Substitutions in a minibinder against a bacterial putative pre-16S rRNA nuclease

The target is a bacterial putative pre-16S rRNA nuclease, with the sequence: MKRILCLDVGTKRIGVAISDPFGWTAQGLETIARQNAAKDFGKIADLCHSYEVEHVIVGIPLNQEGEVGKEANKINRFQKKLQVFFEEKKMPLLVEGWDERYSTAEAEERLIEMDVSRAKRRKVIDKMAAVIILESYLREHS

The starting binder is: NRRERRRARRKEYSLMSKEELEKEKEKAYKKTKKIYLKYQKRIDEKIRQLKTTKDGEKLEKTLEENDKLVSAFPDEAAEYIEMYYDAEDFL

The predicted pose of the binder on its target:
Amino acid sequence: MKRILCLDVGTKRIGVAISDPFGWTAQGLETIARQNAAKDFGKIADLCHSYEVEHVIVGIPLNQEGEVGKEANKINRFQKKLQVFFEEKKMPLLVEGWDERYSTAEAEERLIEMDVSRAKRRKVIDKMAAVIILESYLREHS
Amino acid sequence: NRRERRRARRKEYSLMSKEELEKEKEKAYKKTKKIYLKYQKRIDEKIRQLKTTKDGEKLEKTLEENDKLVSAFPDEAAEYIEMYYDAEDFL
């Protein structure tokens, strides 16, 4: 089984987590500072090559009713564009959306009263969100 | 040494039937999983802490500790992981 890469896509940053080769564990990998679609997708593709990833999951934030809102629609479009990018590069990767209610907003809310530096808070939140999303996916598929 | 053991194993696997290779692959998988289970509870606790901790410094430390646990299991299981993929290569 190949490693699974997980993306927590935000407006300015993408949190990245990766699984072990058997899909039992999730760990934070990095945070991508977004520039433009070509560069962002290129960085994701480089990670997929480096770790021999064949399955990418993208966290889809749903509201409390489990419904797709405007933010989830933006991420669904990101997912579709990423899939097209992989197809154009002849990369046989599966890109899948995963329904996850944990969000960067909830993580940031928990940290607001701690006066954590803005840069440090963002790095921790992005990676943590990606780890939690991937862990949820792995538990449902174990 | 480990490199010599792997070379000998790959020679042996190259002579095995498909059925024999599937059994070797399954043995390696089970041994790898047994090692993972030694870490499972500690990893689960770190994930729980990531979901509930409100202290940003503790959160960063917890993420680092999870990364160490997740790395330690494949390091301990490294030879069994090699056996799994060696068998896969000849299937």

All structures here are computed, and every change in binding reflects a prediction about the interface rather than a measurement.

1. Grafting K33R/T53S onto the starting design, our first baseline, leaves its predicted grip on the target essentially unchanged. Arginine at binder position 33, in helix 2, lies against target W24 just as the lysine does; both offer a long aliphatic stem with a positive tip. In the loop after that helix, S53 keeps the backbone hydrogen bond that T53 makes to target R110, an interaction with no obvious need for the threonine methyl. Neither substitution is carried forward.

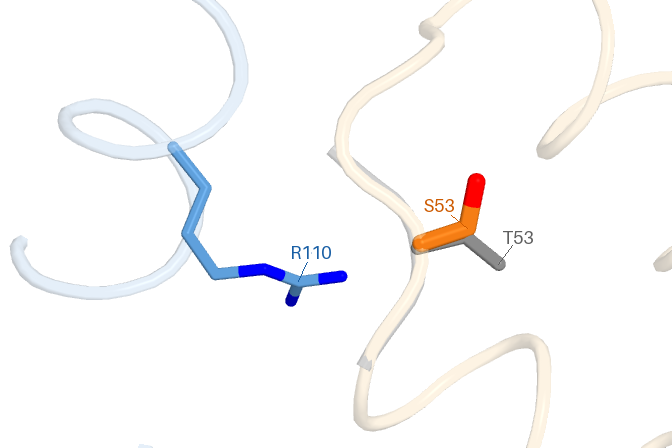
T53S beside target R110, with the old side chain in gray, the new one in orange and target residues in blue. Throughout, dashed lines are the polar contacts of just the one model drawn; only those that persist from model to model count as bonds in the text.

2. Following D55E/D67Q, the target is predicted to be bound about as well as by the baseline. Loop residue D55 only grazes target M114, and glutamate finds no stable partner. In helix 3, D67 hydrogen-bonds to the backbone of target G28, whereas glutamine merely brushes target Q27, G28 and K127. Binder N66 also loses its bond to the backbone of target A26. These polar links to the target's strand seem to be dispensable, and the baseline stays.

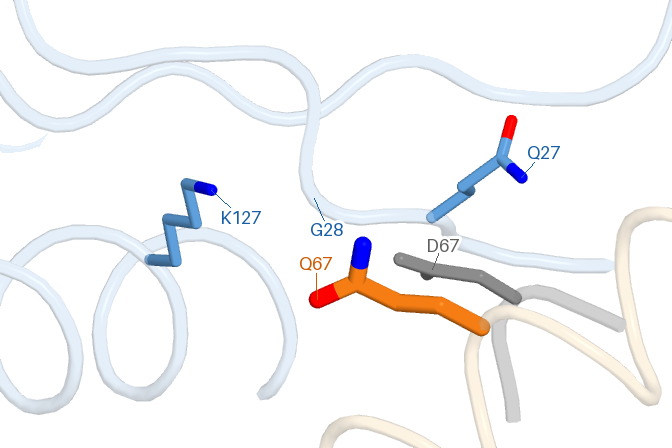
D67Q with target Q27, G28 and K127.

3. With L63F/V70I in place, the baseline is predicted to be the better binder. In helix 3, L63 rests on target K127, and phenylalanine spreads further, across target V124, K127, M128 and V131. I70 covers target T25 and Q27 as valine does. However, binder N66 and D67 lose their hydrogen bonds to the target backbone, and binder I81 comes off target F22. The extra bulk may keep helix 3 from seating along its length, though I cannot say which substitution is responsible. We keep the baseline.

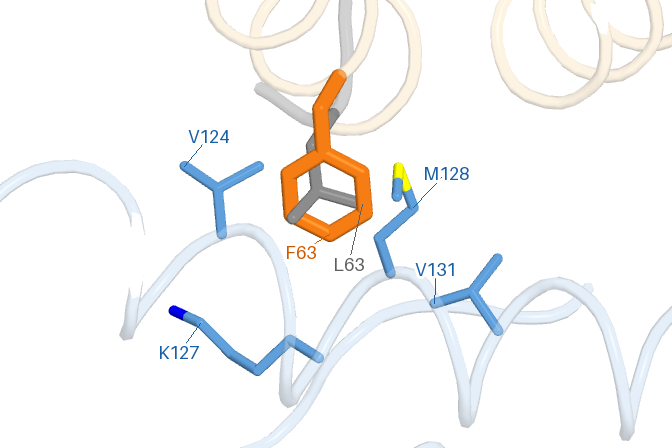
L63F with target V124, K127, M128 and V131.

4. Y29S/T32Y comes out as probably far looser than the baseline. Binder Y29 and T32, a turn apart in helix 2, both sit against F22 and W24, the aromatic pair on a target loop. Serine hardly reaches F22. The new tyrosine at 32 contacts both rings and hydrogen-bonds to target D20, but binder F73 loses target W24, and the salt bridge from binder K51 to target E135 disappears. Moving the ring one turn along evidently does not reproduce the original fit, whether because of the gap at 29 or crowding at 32. The pair is dropped.

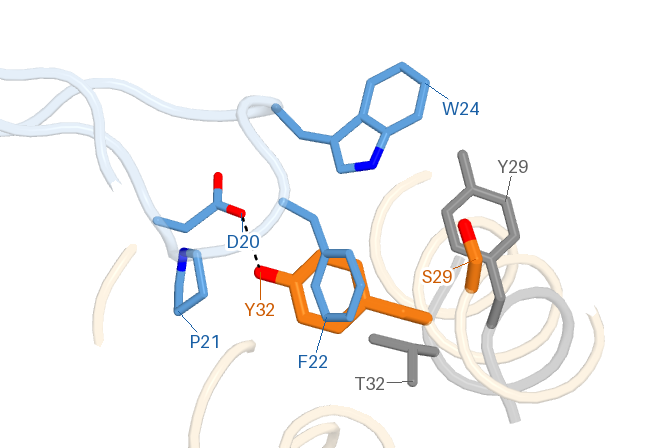
T32Y and Y29S with target D20, P21, F22 and W24.

5. The predicted effect of Y36W/L59Y is to weaken binding greatly. In the baseline, Y36 in helix 2 lies on target W24 and T25, while L59 in helix 3 fits against L111, V124 and M128, a hydrophobic patch on the target's helices. The variant has no reliable docked arrangement, so there are no new contacts to read. Both substitutions enlarge a side chain that is already packed, and either could be too big for its site. Neither is kept.

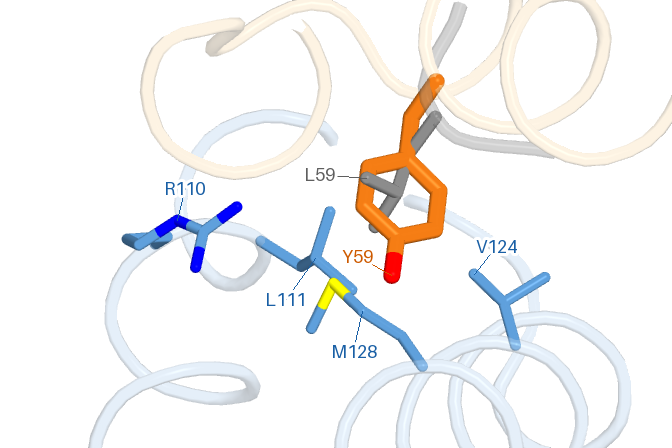
L59Y, with the variant laid onto the baseline's pose, beside target R110, L111, V124 and M128.

6. Binding after K33N/S71R is predicted to deteriorate. Asparagine at 33 still touches target W24, and arginine at 71, in helix 3, is as marginal to target Q27 as the serine is. Binder D44 even gains a salt bridge to target R139, so the contacts do not account for the loss. One possibility is that a short, neutral amide suits the tryptophan less well than lysine's long stem and positive charge, but R71 could equally be at fault. The baseline stands.

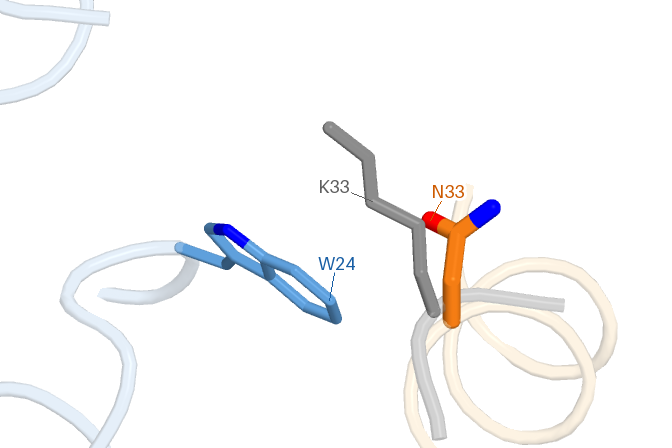
K33N beside target W24.

7. Introducing L50I/F73L is predicted to loosen the baseline's grip severely. L50, late in helix 2, leans on target M128 and makes a backbone hydrogen bond to target R110. F73, in helix 3, lies against target D20 and W24. The variant cannot be placed on the target with confidence. These look like mild substitutions, but isoleucine moves the branch point next to the helix backbone and leucine gives up a flat aromatic face. Either might spoil a close fit, and both are discarded.

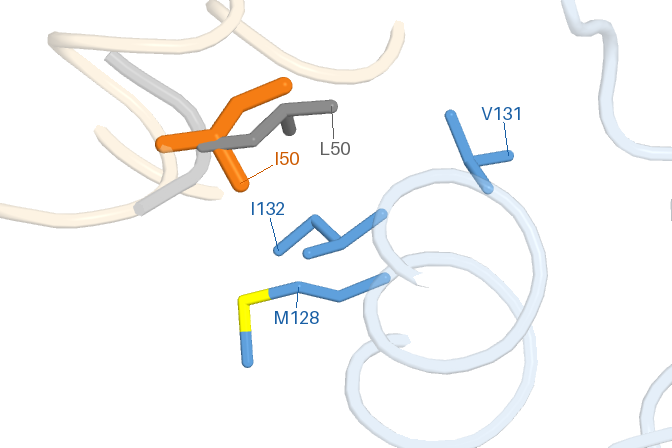
L50I with target M128, V131 and I132.

8. Following L59E/E60Q, the target is expected to be bound far less well than by the baseline, and again no trustworthy complex emerges. Glutamate at 59 would put a carboxylate where leucine meets target L111, V124 and M128, and burying a charge among such groups is usually costly. Binder E60 lies on target V124 and forms a salt bridge with target K120, which neutral glutamine cannot do. I suspect the buried charge more, although the pair does not separate the two effects. The baseline is retained.

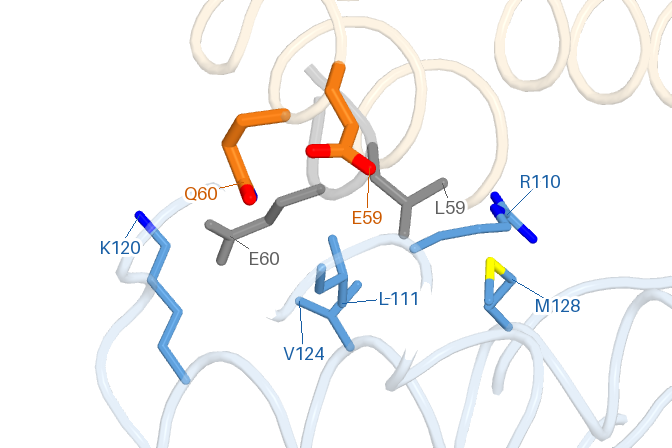
L59E and E60Q, with the variant laid onto the baseline's pose, beside target R110, L111, K120, V124 and M128.

9. If Y29A/Y84P is introduced, the baseline is predicted to be much the better binder. Binder Y29 covers target F22 and W24, and Y84 meets F22 from helix 3. No dependable pose remains to inspect, but the substitutions take away both rings around that phenylalanine, and proline, lacking an amide hydrogen, may also distort helix 3. As in trial 4, a small residue at 29 accompanies a large predicted loss, though in neither case does it come alone. We leave both out.

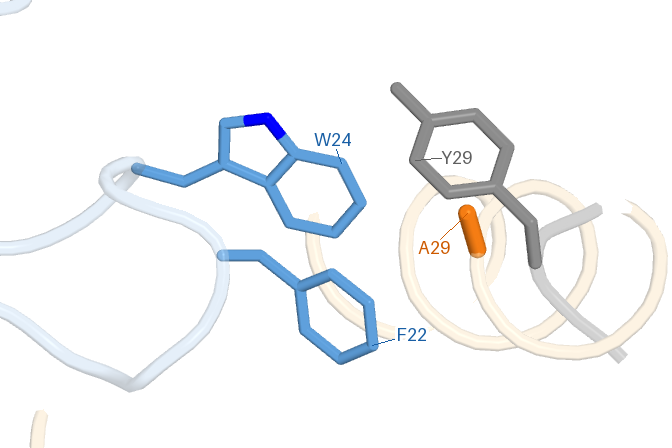
Y29A with target F22 and W24.

10. L59P/V70A registers as probably much looser than the baseline, with no convincing placement on the target. Proline replaces the leucine that reaches target L111, V124 and M128, and it may disturb the early part of helix 3. Alanine at 70 would offer less surface to target T25 and Q27 than valine does. The loss could therefore come from the backbone, from thinner packing or from both, and the baseline remains.

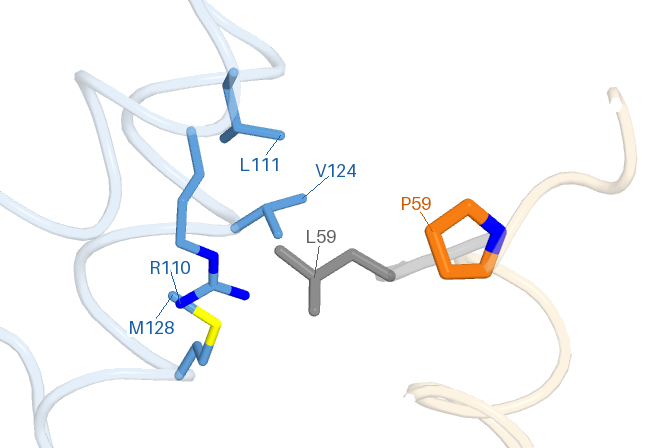
L59P, with the variant laid onto the baseline's pose, beside target R110, L111, V124 and M128.

11. What K33R/F73W does to predicted binding is strengthen it greatly. R33 stays on target W24. Tryptophan at 73 keeps the phenylalanine's contacts with target D20 and W24 and extends to T25, while binder D67 gives up its hydrogen bond to the backbone of target G28. Since K33R made little difference alongside T53S in trial 1, the broader ring is the tempting explanation, but it is not tested alone and the two may act together. K33R/F73W is carried forward as the new baseline.

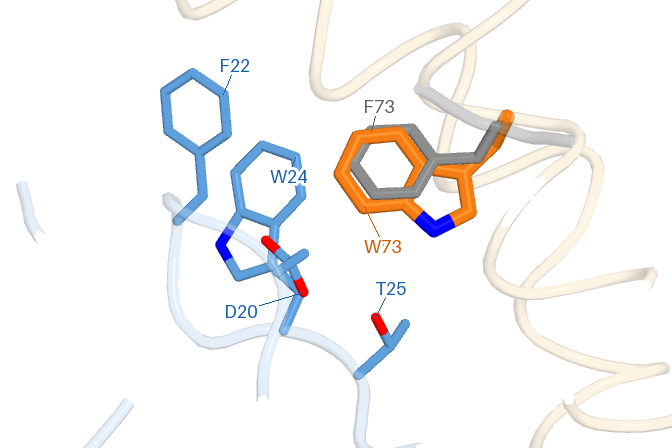
F73W with target D20, F22, W24 and T25.

12. Predicted binding after R33Y/D67H falls below that of the new baseline. Tyrosine at 33 still lies on target W24. Histidine at 67 hydrogen-bonds to target Q27, where aspartate only skims Q27 and G28, and binder W73 picks up target F22. Once more the contacts give no clear reason for the decline. This trial and trial 6 both remove the positive charge beside target W24, which hints at a cation–π contribution, but each carries a second substitution. R33 and D67 stay.

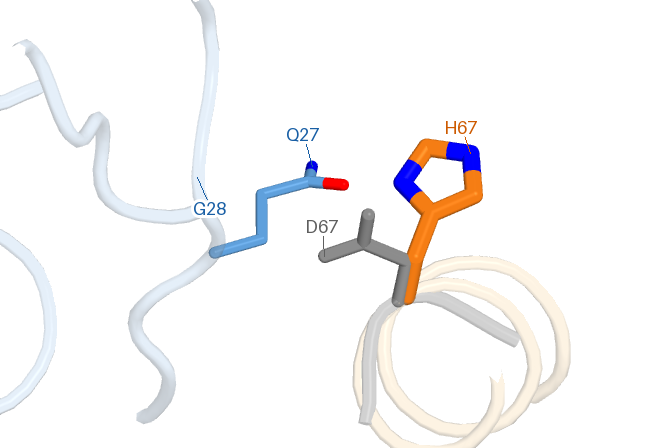
D67H with target Q27 and G28.

13. Grafting N66H/W73F onto the baseline leaves its modelled grip about the same. Histidine preserves the hydrogen bond from position 66 to the backbone of target A26, and phenylalanine now reaches target T25 as well as D20 and W24. Binder D67 and S71 gain hydrogen bonds to target Q27, while binder E60 slips off target V124 and binder I81 off target F22. This tempers the reading of trial 11: phenylalanine can cover the same residues, unless the new polar contacts are masking a cost. The baseline keeps N66 and W73.

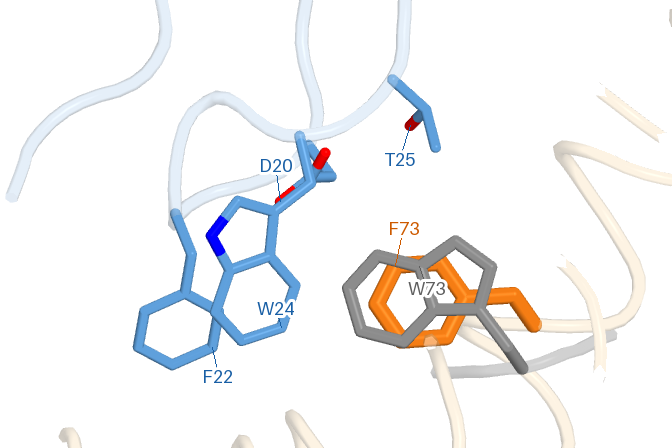
W73F with target D20, F22, W24 and T25.

14. With E60H/Y84H, the target is expected to be held about as well as by the baseline. H60 remains against target V124 but has no salt bridge to target K120, which suggests that the bridge is not essential and points further toward L59E in trial 8. H84 takes over the tyrosine's contact with target F22, so a smaller, more polar ring appears adequate there. With no gain, neither is adopted.

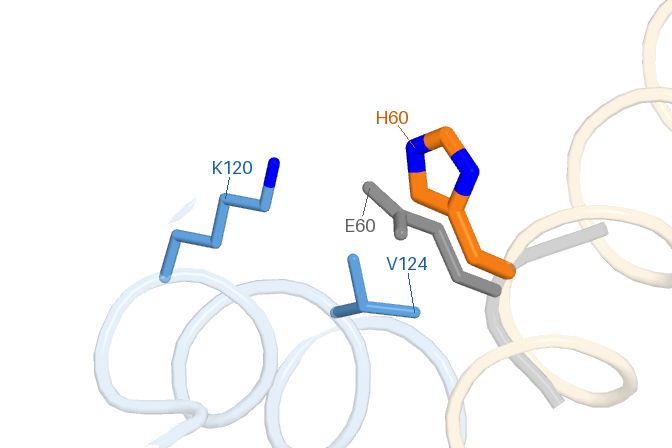
E60H with target K120 and V124.

15. If S71N/P74Q is introduced, the baseline is predicted to be outperformed. In helix 3, S71 scarcely meets target Q27, whereas asparagine hydrogen-bonds to it. P74 has no consistent partner, but glutamine hydrogen-bonds to target R3 and lies against target D20. Elsewhere, binder L59 settles against target L111, and binder Y85 packs against target M1 and bonds to the backbone of target P21. The amides plausibly suit this polar surface, and removing a proline may also let the helix sit better. The credit belongs to the pair, which joins K33R/F73W in the baseline.

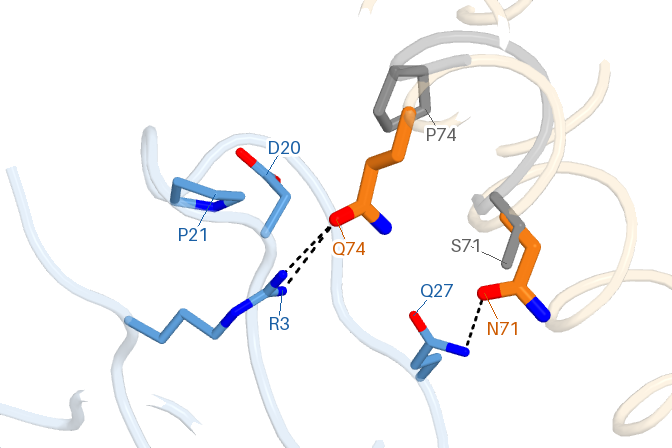
P74Q and S71N with target R3, D20, P21 and Q27.

16. R33K/W73F is probably indistinguishable from this baseline in predicted binding, even though it undoes trial 11. K33 lies on target W24, and F73 covers target D20, W24 and T25. Binder Q74 gains a hydrogen bond to target Q27 and binder E88 a salt bridge to target K2, while binder I43 and I81 lose target T25 and F22, respectively. With N71 and Q74 present, the earlier pair seems no longer to be needed, so its benefit presumably depends on context. The baseline retains R33 and W73.

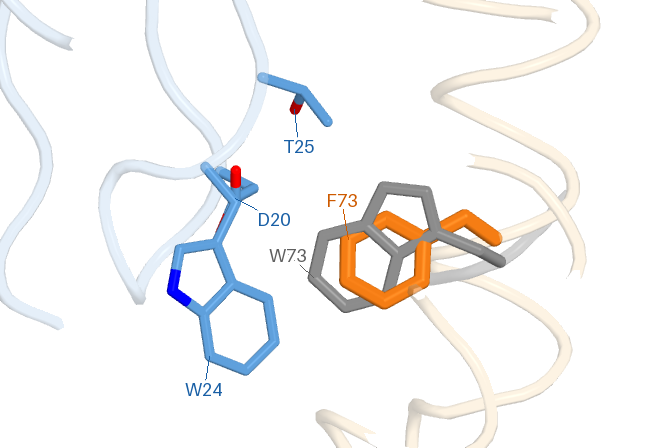
W73F with target D20, W24 and T25.

17. The computed effect of Y29F/Y84F is to leave binding much as it is. F29 sits against target F22 and W24, and F84 against F22, just as the tyrosines do. Set beside trials 4 and 9, this suggests that the rings supply the useful packing and that their hydroxyls add little. The tyrosines stay in the baseline.

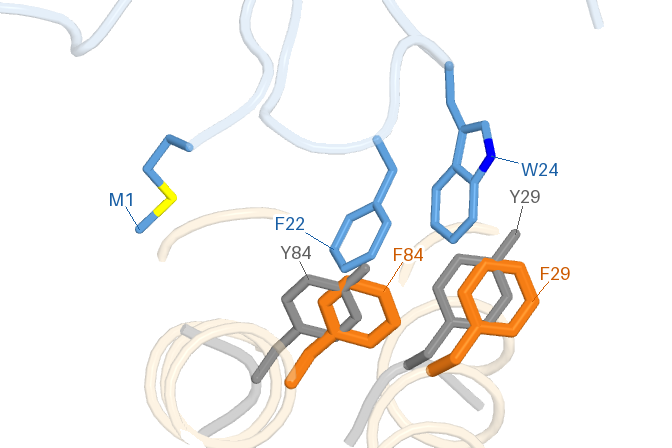
Y29F and Y84F with target M1, F22 and W24.

18. Binding after L59A/E60Y is predicted to remain comparable. Alanine withdraws from target L111 and V124 and only just reaches M128. Tyrosine at 60 trades the salt bridge for packing against target K120 and still covers V124. Binder L63 shifts from target M128 to K127, and binder D67 recovers its bond to the backbone of target G28. Leucine at 59 is thus not indispensable, although Y60 may be compensating. If this position drove the losses in trials 5, 8 and 10, then bulk, charge and backbone distortion are likelier causes than the missing leucine. The baseline is unchanged.

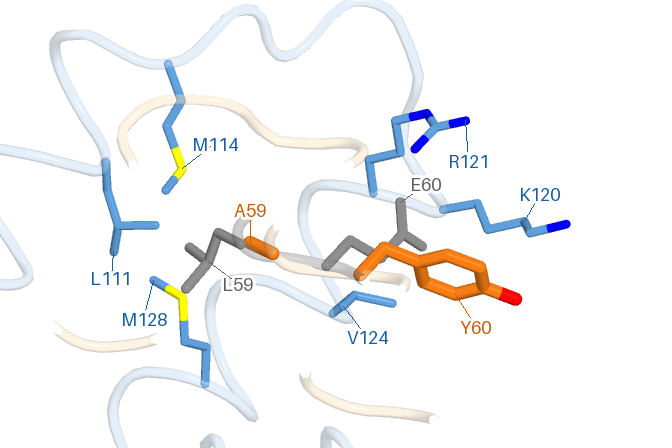
E60Y and L59A with target L111, M114, K120, R121, V124 and M128.

19. Adding D67S/E88A makes no appreciable difference to the baseline's predicted grip. Serine at 67 makes the same glancing approach to target Q27 and G28 as aspartate, and neither glutamate nor alanine at 88, late in helix 3, has a lasting target contact. Both positions appear peripheral in this pose, and the substitutions are not kept.

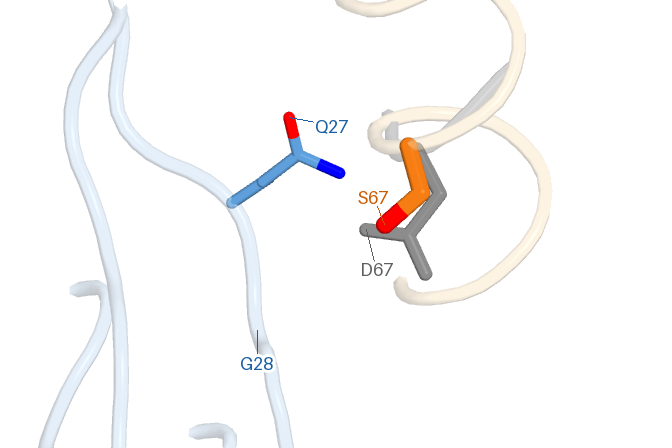
D67S with target Q27 and G28.

The best design overall is the baseline from trial 15, carrying K33R/S71N/F73W/P74Q. It has a confidently modelled interface and is predicted to bind far better than the starting design. Its sequence is: NRRERRRARRKEYSLMSKEELEKEKEKAYKKTRKIYLKYQKRIDEKIRQLKTTKDGEKLEKTLEENDKLVNAWQDEAAEYIEMYYDAEDFL

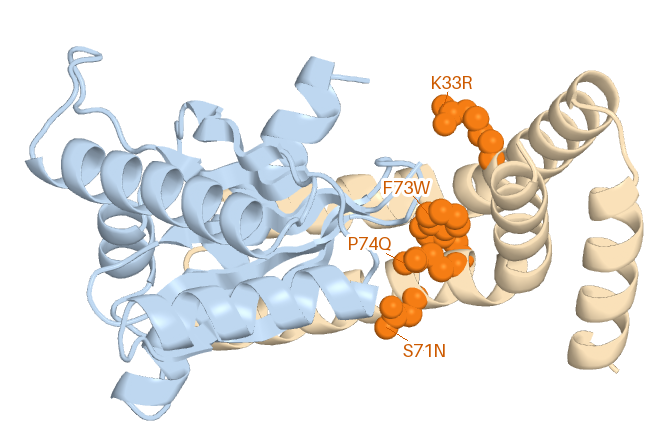
The final complex, with the target in pale blue, the binder in pale orange and the side chains that differ from the start as orange spheres.

The predictions favor a binder that surrounds target F22 and W24 with rings: tyrosine or phenylalanine at 29, tryptophan or phenylalanine at 73, and tyrosine, phenylalanine or histidine at 84. Binder T32 and Y36 complete that site, with arginine or lysine preferred at 33. Next to it, the predictions favor the amide pair N71 and Q74, which hydrogen-bond to target Q27 and R3, along with valine at 70 over target T25 and Q27.

On the target's helices, the favored designs keep modest nonpolar side chains at binder 59 and 63, facing the patch around target M128. They also retain backbone hydrogen bonds from binder 50, 51 and 53 to target R110, and the salt bridge from binder K51 to target E135. Position 60 accepts glutamate, histidine or, alongside A59, tyrosine, and positions 55, 67 and 88 show little sign of carrying the interface.

The predictions disfavor variants that shrink 29, lose the ring at 73, put charge or a large ring at 59, add bulk at 32, 36 or 63, or introduce proline into helix 3. Because every trial pairs two substitutions, these are inferences about individual positions, and added contacts alone are no guarantee of better predicted binding.